The target was an anti-sigma factor antagonist from Clostridia, possibly a single domain of the full protein.

Target sequence: MLNIEKITEDGVLTVLLDGKLDTGTTPELSAAVENDAETAEKIIIDMENLKYISSAGLRLLLSLHKKMMPKEGLIIKNVNETNMEIFEFTGFADILNIE

Starting binder, a 94-residue minibinder: PEELIKLLEEVAKEYPAFDEETLNLFKEALKEIPSVEIAVKENSEGEPYLAVRITYESKDGEVIKGGVADLEDPADVEDAKEWLREVLEEYRNQ

Structure prediction before any mutation:
Amino acid sequence: MLNIEKITEDGVLTVLLDGKLDTGTTPELSAAVENDAETAEKIIIDMENLKYISSAGLRLLLSLHKKMMPKEGLIIKNVNETNMEIFEFTGFADILNIE
Amino acid sequence: PEELIKLLEEVAKEYPAFDEETLNLFKEALKEIPSVEIAVKENSEGEPYLAVRITYESKDGEVIKGGVADLEDPADVEDAKEWLREVLEEYRNQ
């Protein structure tokens, strides 16, 4: 299950994730940010309450990262120990901007 | 290799979502690709997931592929299986 909250302010889209970003829920996030990502200059993904991310979620984050490269970028915030281990083990920590 | 195959066989016995087809595909990758790292870990709620890192040298440099699947979620395991098929195909076609 995934809860998605969006806050838009001054061209910055902040997305608050609560639950799991997995194969079943990744389409929900993709649909939720599709239009906002086209107009945003910067996206912040807040993972404070995200318990788990799978390969499907990682691929969506990479897609958003690439989309935001010509703008102010994608920033991943508040990554827990589990998700940081996932990012590091899979090699995504070298690609994504994690604060 | 033989240690990781034994680990995967135990995973398949414990987690029904990690079915025979998935097990056989991982065994194929372990036998064919020189550097495959696999770990079974738990998230912050104690739920099991599989993490995979595949590394190989290509003519364009080092390739690193990473995958993750919740072992109790059949959709995640199916996605990881499809991902591994793509990695194997890419490795074979280089």

The target's site combined a hydrophobic helical patch at Ile86 and Phe89 with a loop running from Lys51 through Tyr52 to Ser54, followed by Ser55 and Arg59 on a helix. Lys20, Asp22 and Thr23 formed a polar loop alongside. All structures and binding effects described here were computational predictions, not measurements. Each trial changed the best design so far, called the incumbent, and every change refers to the binder.

Trial 1 made D73R in a loop, where the aspartate lay near the like charge of target Asp22. Set against the incumbent, the variant was predicted to bind far worse. No reliable bound arrangement emerged, so the failure of an apparently complementary charge went unexplained.

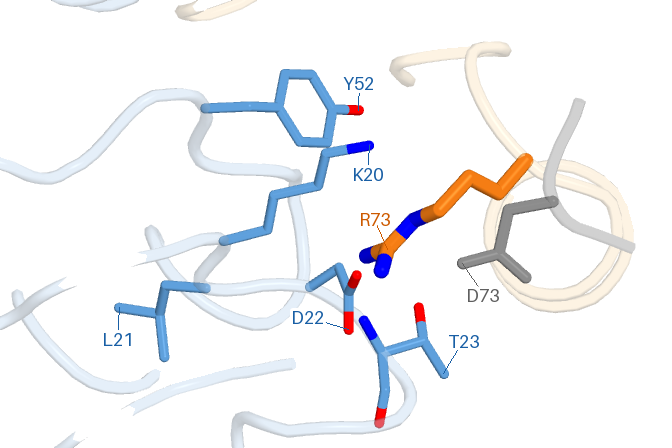
D73R is overlaid on the earlier design's pose near target Lys20, Asp22 and Thr23, with the old side chain gray, the new one orange and target residues blue. Only one of the repeated predictions is pictured each time, with dashes for its possible hydrogen bonds; the text counts only contacts that most of the models share.

Trial 2 combined V52Y in the second strand with A75L in the third helix. The valine had grazed target Phe89 and Thr90, and the alanine had rested on target Thr23. The modelled interface was plausibly more stable, and the variant became the incumbent. The new tyrosine hydrogen-bonded to target Ser55, while the leucine offered Thr23 a larger nonpolar surface. Either could have supplied the gain.

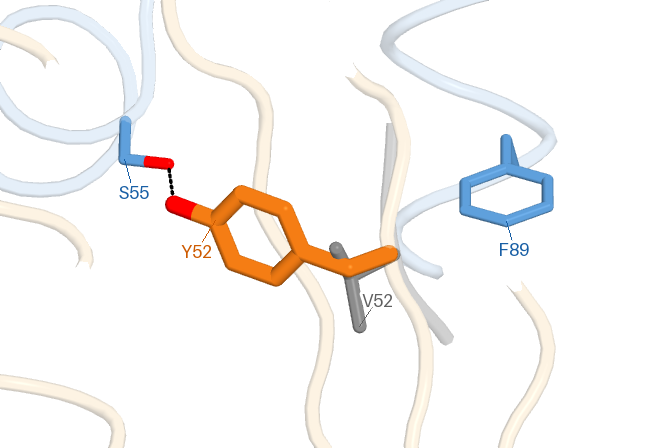
V52Y is shown with target Ser55 and Phe89.

Trial 3 paired Y52F with D76N in the third helix. The binder's tyrosine had bonded to target Ser55, and the aspartate to target Thr23, Tyr52 and Ser54. The pair was strongly unfavorable for predicted binding. The phenylalanine only brushed Phe89 and Thr90, and the asparagine lost the bonds to target Tyr52 and the Thr23 backbone. An amide may have been a poorer acceptor than a carboxylate for this cluster of donors.

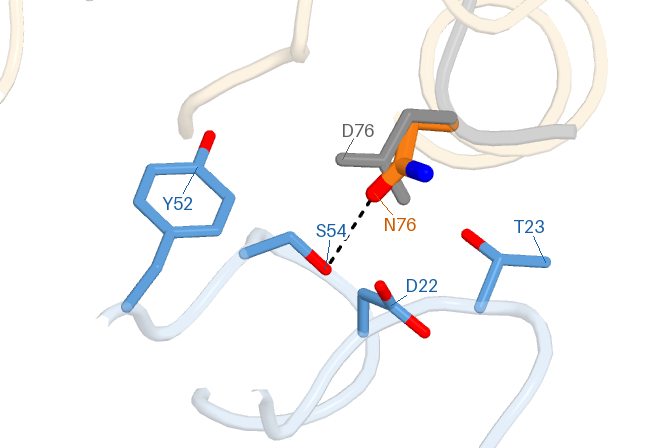
D76N is shown with target Asp22, Thr23, Tyr52 and Ser54.

Trial 4 made Y52V alone, replacing the tyrosine that bonded to target Ser55. Predicted binding was indistinguishable from that of the incumbent, which was retained. The restored valine merely skimmed target Phe89. The Ser55 bond thus seemed dispensable, pointing to A75L as the useful change in trial 2 and casting suspicion on D76N in trial 3.

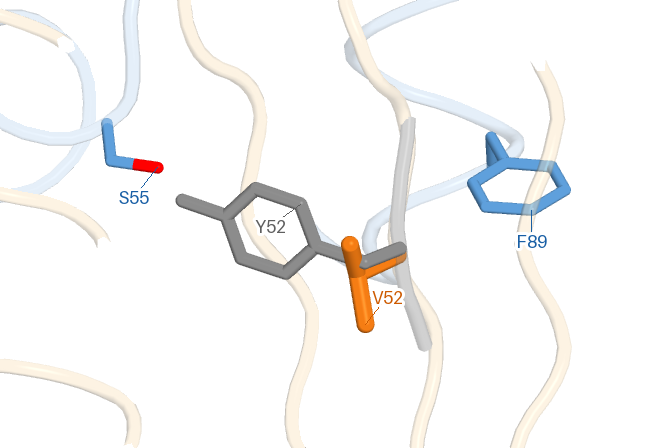
Y52V is shown with target Ser55 and Phe89.

Trial 5 combined D73T with D79T in the third helix. The former aspartate had sat near target Asp22, and the latter had formed a salt bridge with target Arg59. The computed interface was plausibly much less stable. Binder Thr73 scarcely reached Asp22, and binder Thr79 hydrogen-bonded to target Thr23. Losing the salt bridge may have cost more than the new bond returned, although neither change was isolated.

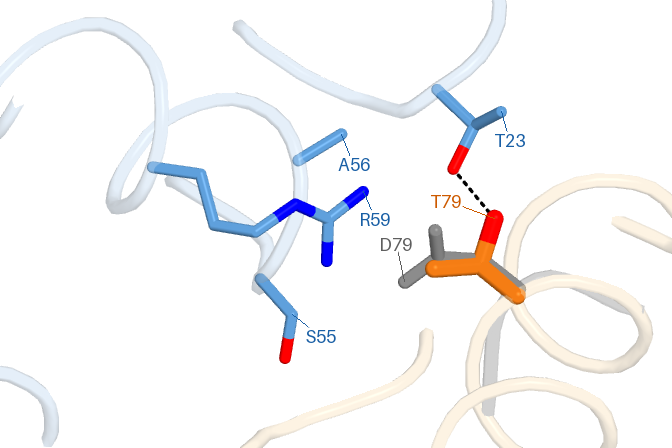
D79T is shown with target Thr23, Ser55, Ala56 and Arg59.

Trial 6 made A51H in the second strand and V68A and D70E in the third. The alanine had touched target Phe89, the valine had nestled among target Tyr52, Ser54 and Ile86, and the aspartate had lain against Tyr52. The set was unfavorable in the prediction. The histidine reached target Glu85, and the glutamate gained a salt bridge to target Lys20 but approached Asp22. Binder Ala68 kept its backbone bonds to target Ser55 yet lost the packing on Tyr52 and Ser54, perhaps leaving the site underfilled.

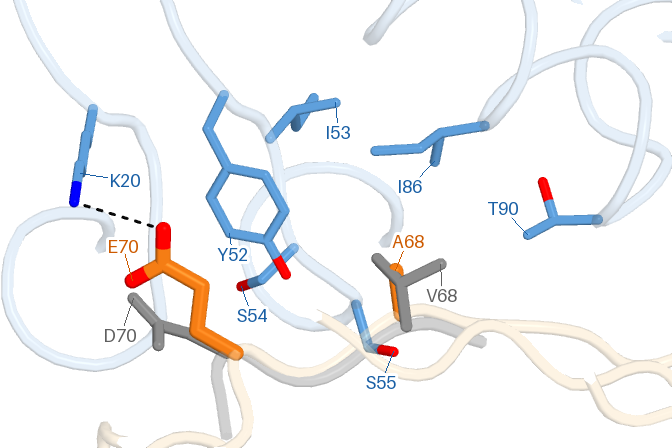
V68A and D70E are shown with target Lys20, Tyr52, Ser54, Ser55 and Ile86.

Trial 7 made R53L in the second strand, A69V in the third, and L75I. The arginine had lain on target Phe89 and bonded to its backbone, the alanine had grazed target Tyr52, and the leucine had covered target Thr23. The variant's predicted binding was far inferior to the incumbent's. Binder Leu53 packed on Phe89 and Thr90 but could not make the arginine's hydrogen bond. The other new residues kept their contacts, while binder Asp76 lost its bonds to target Tyr52 and Ser54. These polar losses offered a possible explanation.

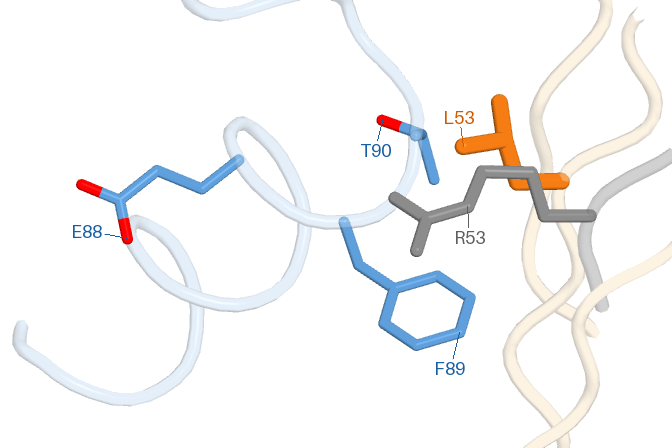
R53L is shown with target Glu88, Phe89 and Thr90.

Trial 8 combined S44L, in a loop, with A69G and D79A. The serine had hydrogen-bonded to target Lys51 and Thr82, the alanine had brushed target Tyr52, and the aspartate had paired with target Arg59. The modelled complex was plausibly far less stable. The leucine only packed on Thr82, the glycine still grazed Tyr52, and binder Ala79 made no lasting contact. Binder Asp76 also lost part of its network, again suggesting a cost for removing polar anchors.

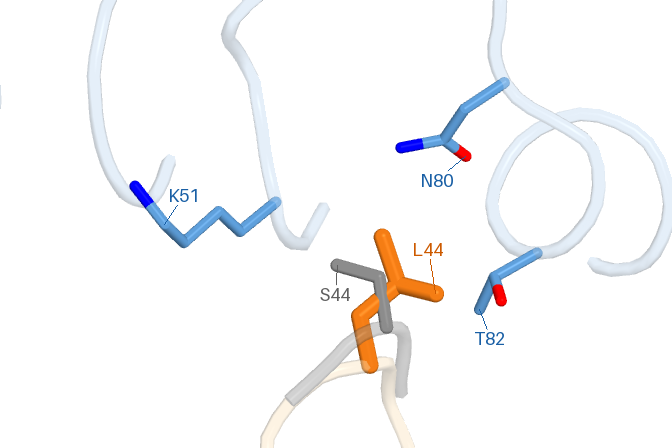
S44L is shown with target Lys51, Asn80 and Thr82.

Trial 9 made E47I and Y49E, both in the second strand, with V68P. The glutamate had formed a salt bridge with target Lys20, while the tyrosine and valine had both packed on target Tyr52 and Ile86. The combination was computed to be unfavorable. The isoleucine touched Lys20 and Tyr52 without a charge pair, and binder Glu49 no longer reached Ile86. The proline preserved the packing but, lacking an amide hydrogen, kept only part of the bonding to target Ser55. Any of these losses could have contributed.

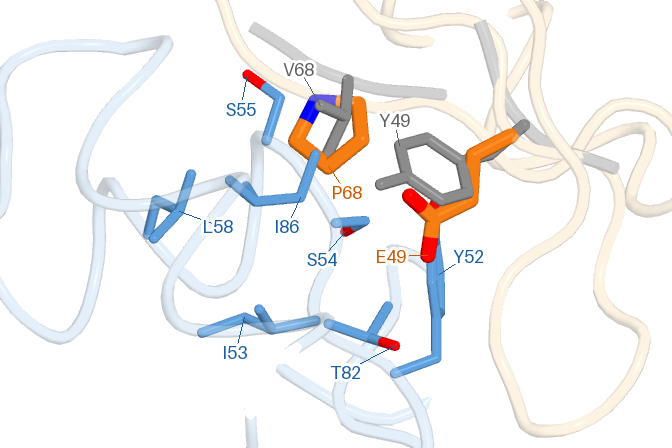
V68P and Y49E are shown with target Tyr52, Ser54, Ser55 and Ile86.

Trial 10 combined S44T, A51W and V68G, at positions that had contacted target Lys51 and Thr82, Phe89, and the Tyr52–Ile86 surface, respectively. Against the incumbent, predicted binding proved much weaker. The threonine lost the Lys51 bond, and the tryptophan spread over target Glu85, Ile86 and Phe89. The glycine kept only backbone bonds to target Ser55, so lost packing and added strand flexibility may have outweighed the tryptophan's contacts.

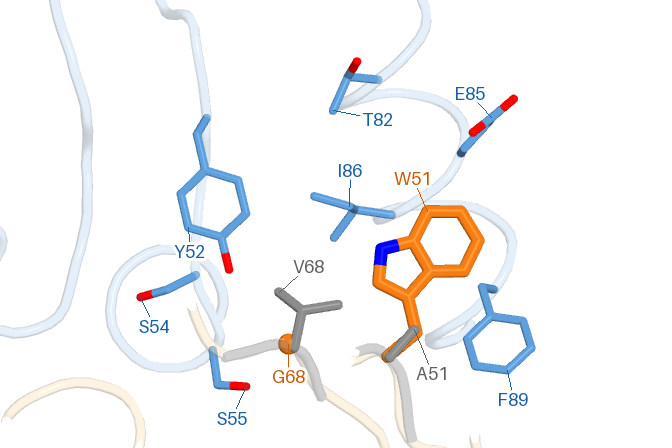
V68G and A51W are shown with target Tyr52, Ser55, Glu85, Ile86 and Phe89.

Trial 11 made S44N, Y49E and V68Q. The serine had bonded to target Lys51 and Thr82, and the other residues had shared target Tyr52 and Ile86. The predicted interface was plausibly less stable. The asparagine bonded only to Thr82, and the glutamate again missed Ile86. The glutamine added a bond to the backbone of target Ile53 but left Ser54. Polar side chains may have suited this largely nonpolar surface poorly.

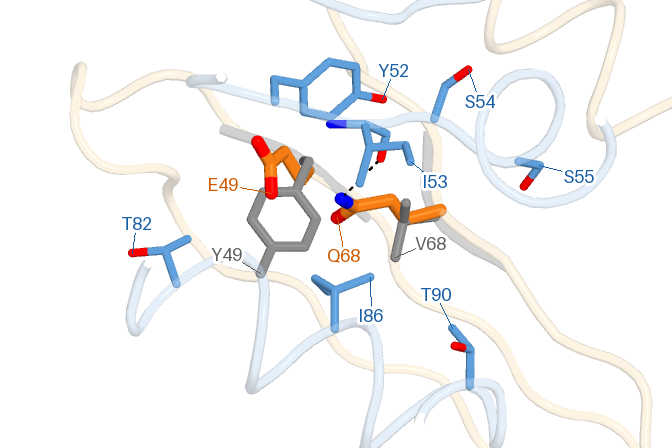
V68Q and Y49E are shown with target Tyr52, Ile53, Ser55 and Ile86.

Trial 12 made N43F in the first strand, where the asparagine had rested against target Tyr52. The change was predicted to be strongly unfavorable. The variant could not be placed on the target with confidence, leaving no contacts from which to infer a cause.

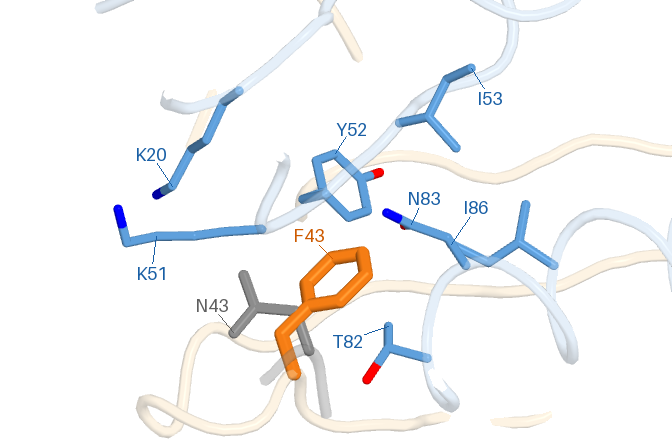
N43F is overlaid on the earlier design's pose near target Lys51, Tyr52 and Thr82.

Trial 13 made A51L, where the alanine had touched only target Phe89. Predicted binding was superior, and the variant became the incumbent. The leucine packed on target Glu85, Ile86 and Phe89, and binder Lys41 gained a salt bridge to Glu85. A larger aliphatic side chain probably filled space against the hydrophobic helix face.

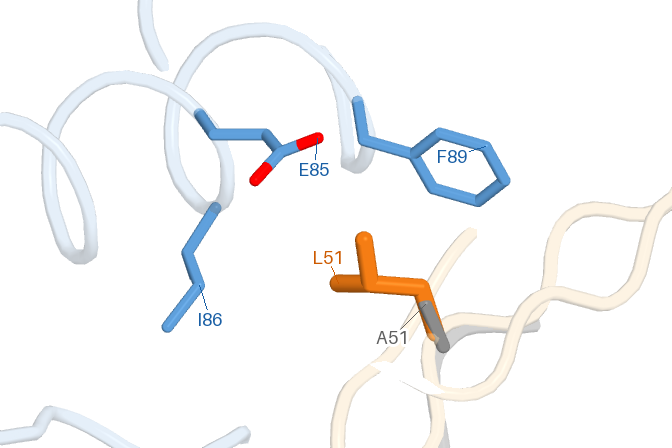
A51L is shown with target Glu85, Ile86 and Phe89.

Trial 14 combined E14K, in the first helix and without steady target contact, with N43F. In this incumbent the asparagine only skimmed target Lys51 and Thr82. The modelled interface was plausibly as stable as before, and the incumbent stayed. The lysine made no lasting contact, while the phenylalanine packed on target Tyr52 and Thr82. The ring could therefore be accommodated, and the result of trial 12 apparently depended on the surrounding sequence.

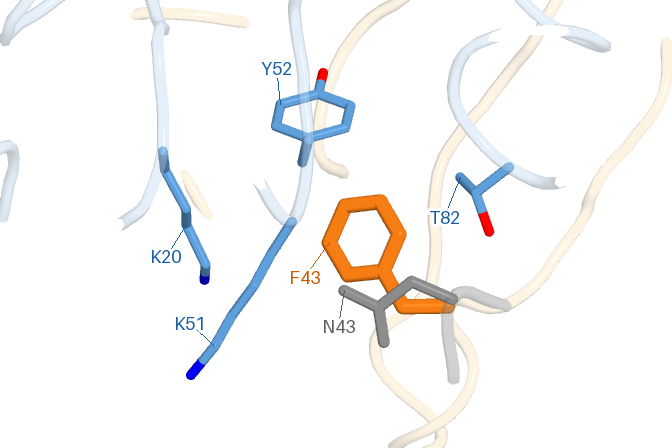
N43F is shown with target Lys20, Lys51, Tyr52 and Thr82.

Trial 15 made N43L and Y52V with A80L in the third helix. The asparagine had grazed target Lys51 and Thr82, the tyrosine now barely met target Ser55 and Phe89, and the alanine had no steady contact. The set was favorable for predicted binding and was carried forward. Binder Leu43 packed on target Tyr52, Val52 brushed target Phe89 and Thr90, and Leu80 just reached Ser55. Binder Glu37 and Ala39 also settled against Phe89. Added nonpolar packing was a plausible cause, though no single change could be credited.

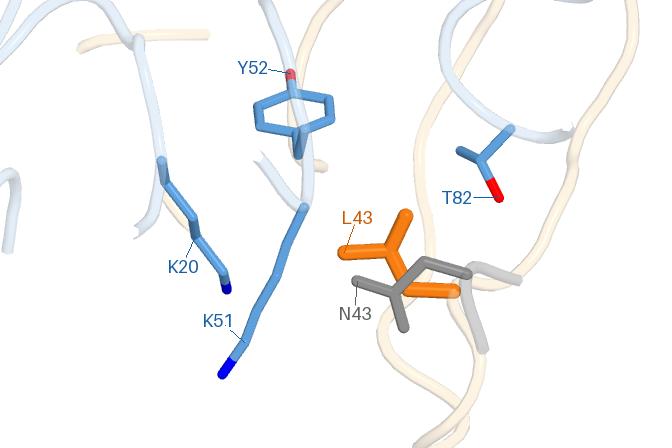
N43L is shown with target Lys20, Lys51, Tyr52 and Thr82.

Trial 16 paired L51H with R53I. The leucine had covered target Ile86 and Phe89, and the arginine had packed on Phe89 while bonding to the backbone of target Glu88 and Phe89. Compared with the incumbent, the variant was expected to bind far more weakly. No dependable complex was obtained, so disrupted recognition of Phe89 remained a conjecture.

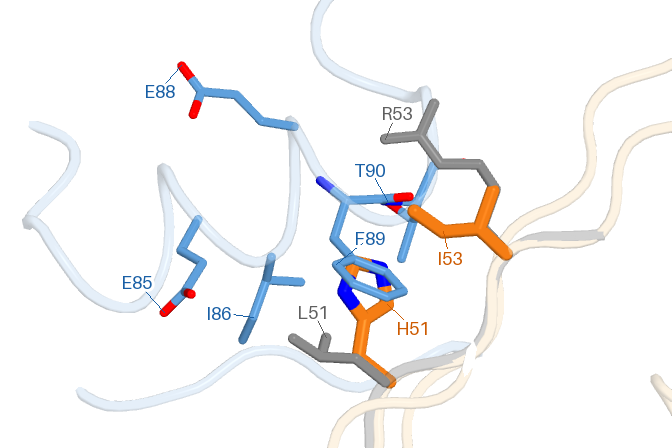
L51H and R53I are overlaid on the earlier design's pose near target Ile86, Glu88 and Phe89.

The best design overall was that of trial 15, which differed from the start by N43L, A51L, A75L and A80L. Its interface was modelled with confidence, and its predicted binding was far better than the starting binder's.

Final sequence: PEELIKLLEEVAKEYPAFDEETLNLFKEALKEIPSVEIAVKELSEGEPYLLVRITYESKDGEVIKGGVADLEDPLDVEDLKEWLREVLEEYRNQ

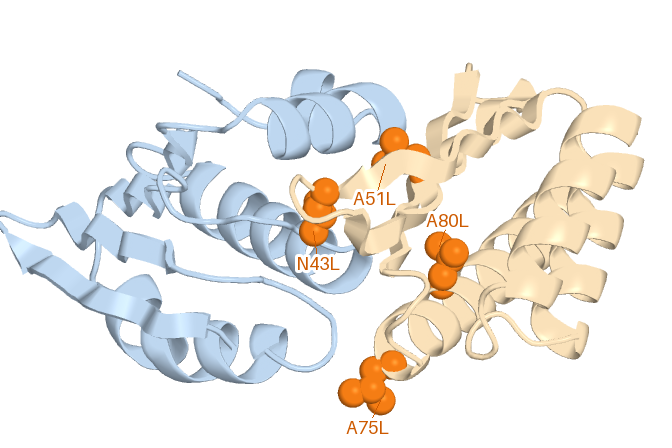
The final complex is shown with the target pale blue, the binder pale orange and side chains differing from the start as orange spheres.

The predictions favored nonpolar packing held in place by polar anchors. Leucine suited binder position 51, against target Ile86 and Phe89, and apparently position 75, against target Thr23. Leucines at 43 and 80 helped only as part of a group. Binder Val68 and Tyr49 covered target Tyr52 and Ile86, with the Val68 backbone bonded to target Ser55, whereas binder position 52 accepted valine or tyrosine.

The favored anchors were the binder's Asp76 for target Thr23, Tyr52 and Ser54, Asp79 for target Arg59, Glu47 for target Lys20, and Arg53 for the target backbone at Glu88 and Phe89. Variants that replaced these, put a smaller, polar or proline residue at binder position 68, or put glutamate at 49 all fared worse, though always alongside other changes. The predictions also argued against arginine at binder position 73, despite the neighboring negative charge of target Asp22.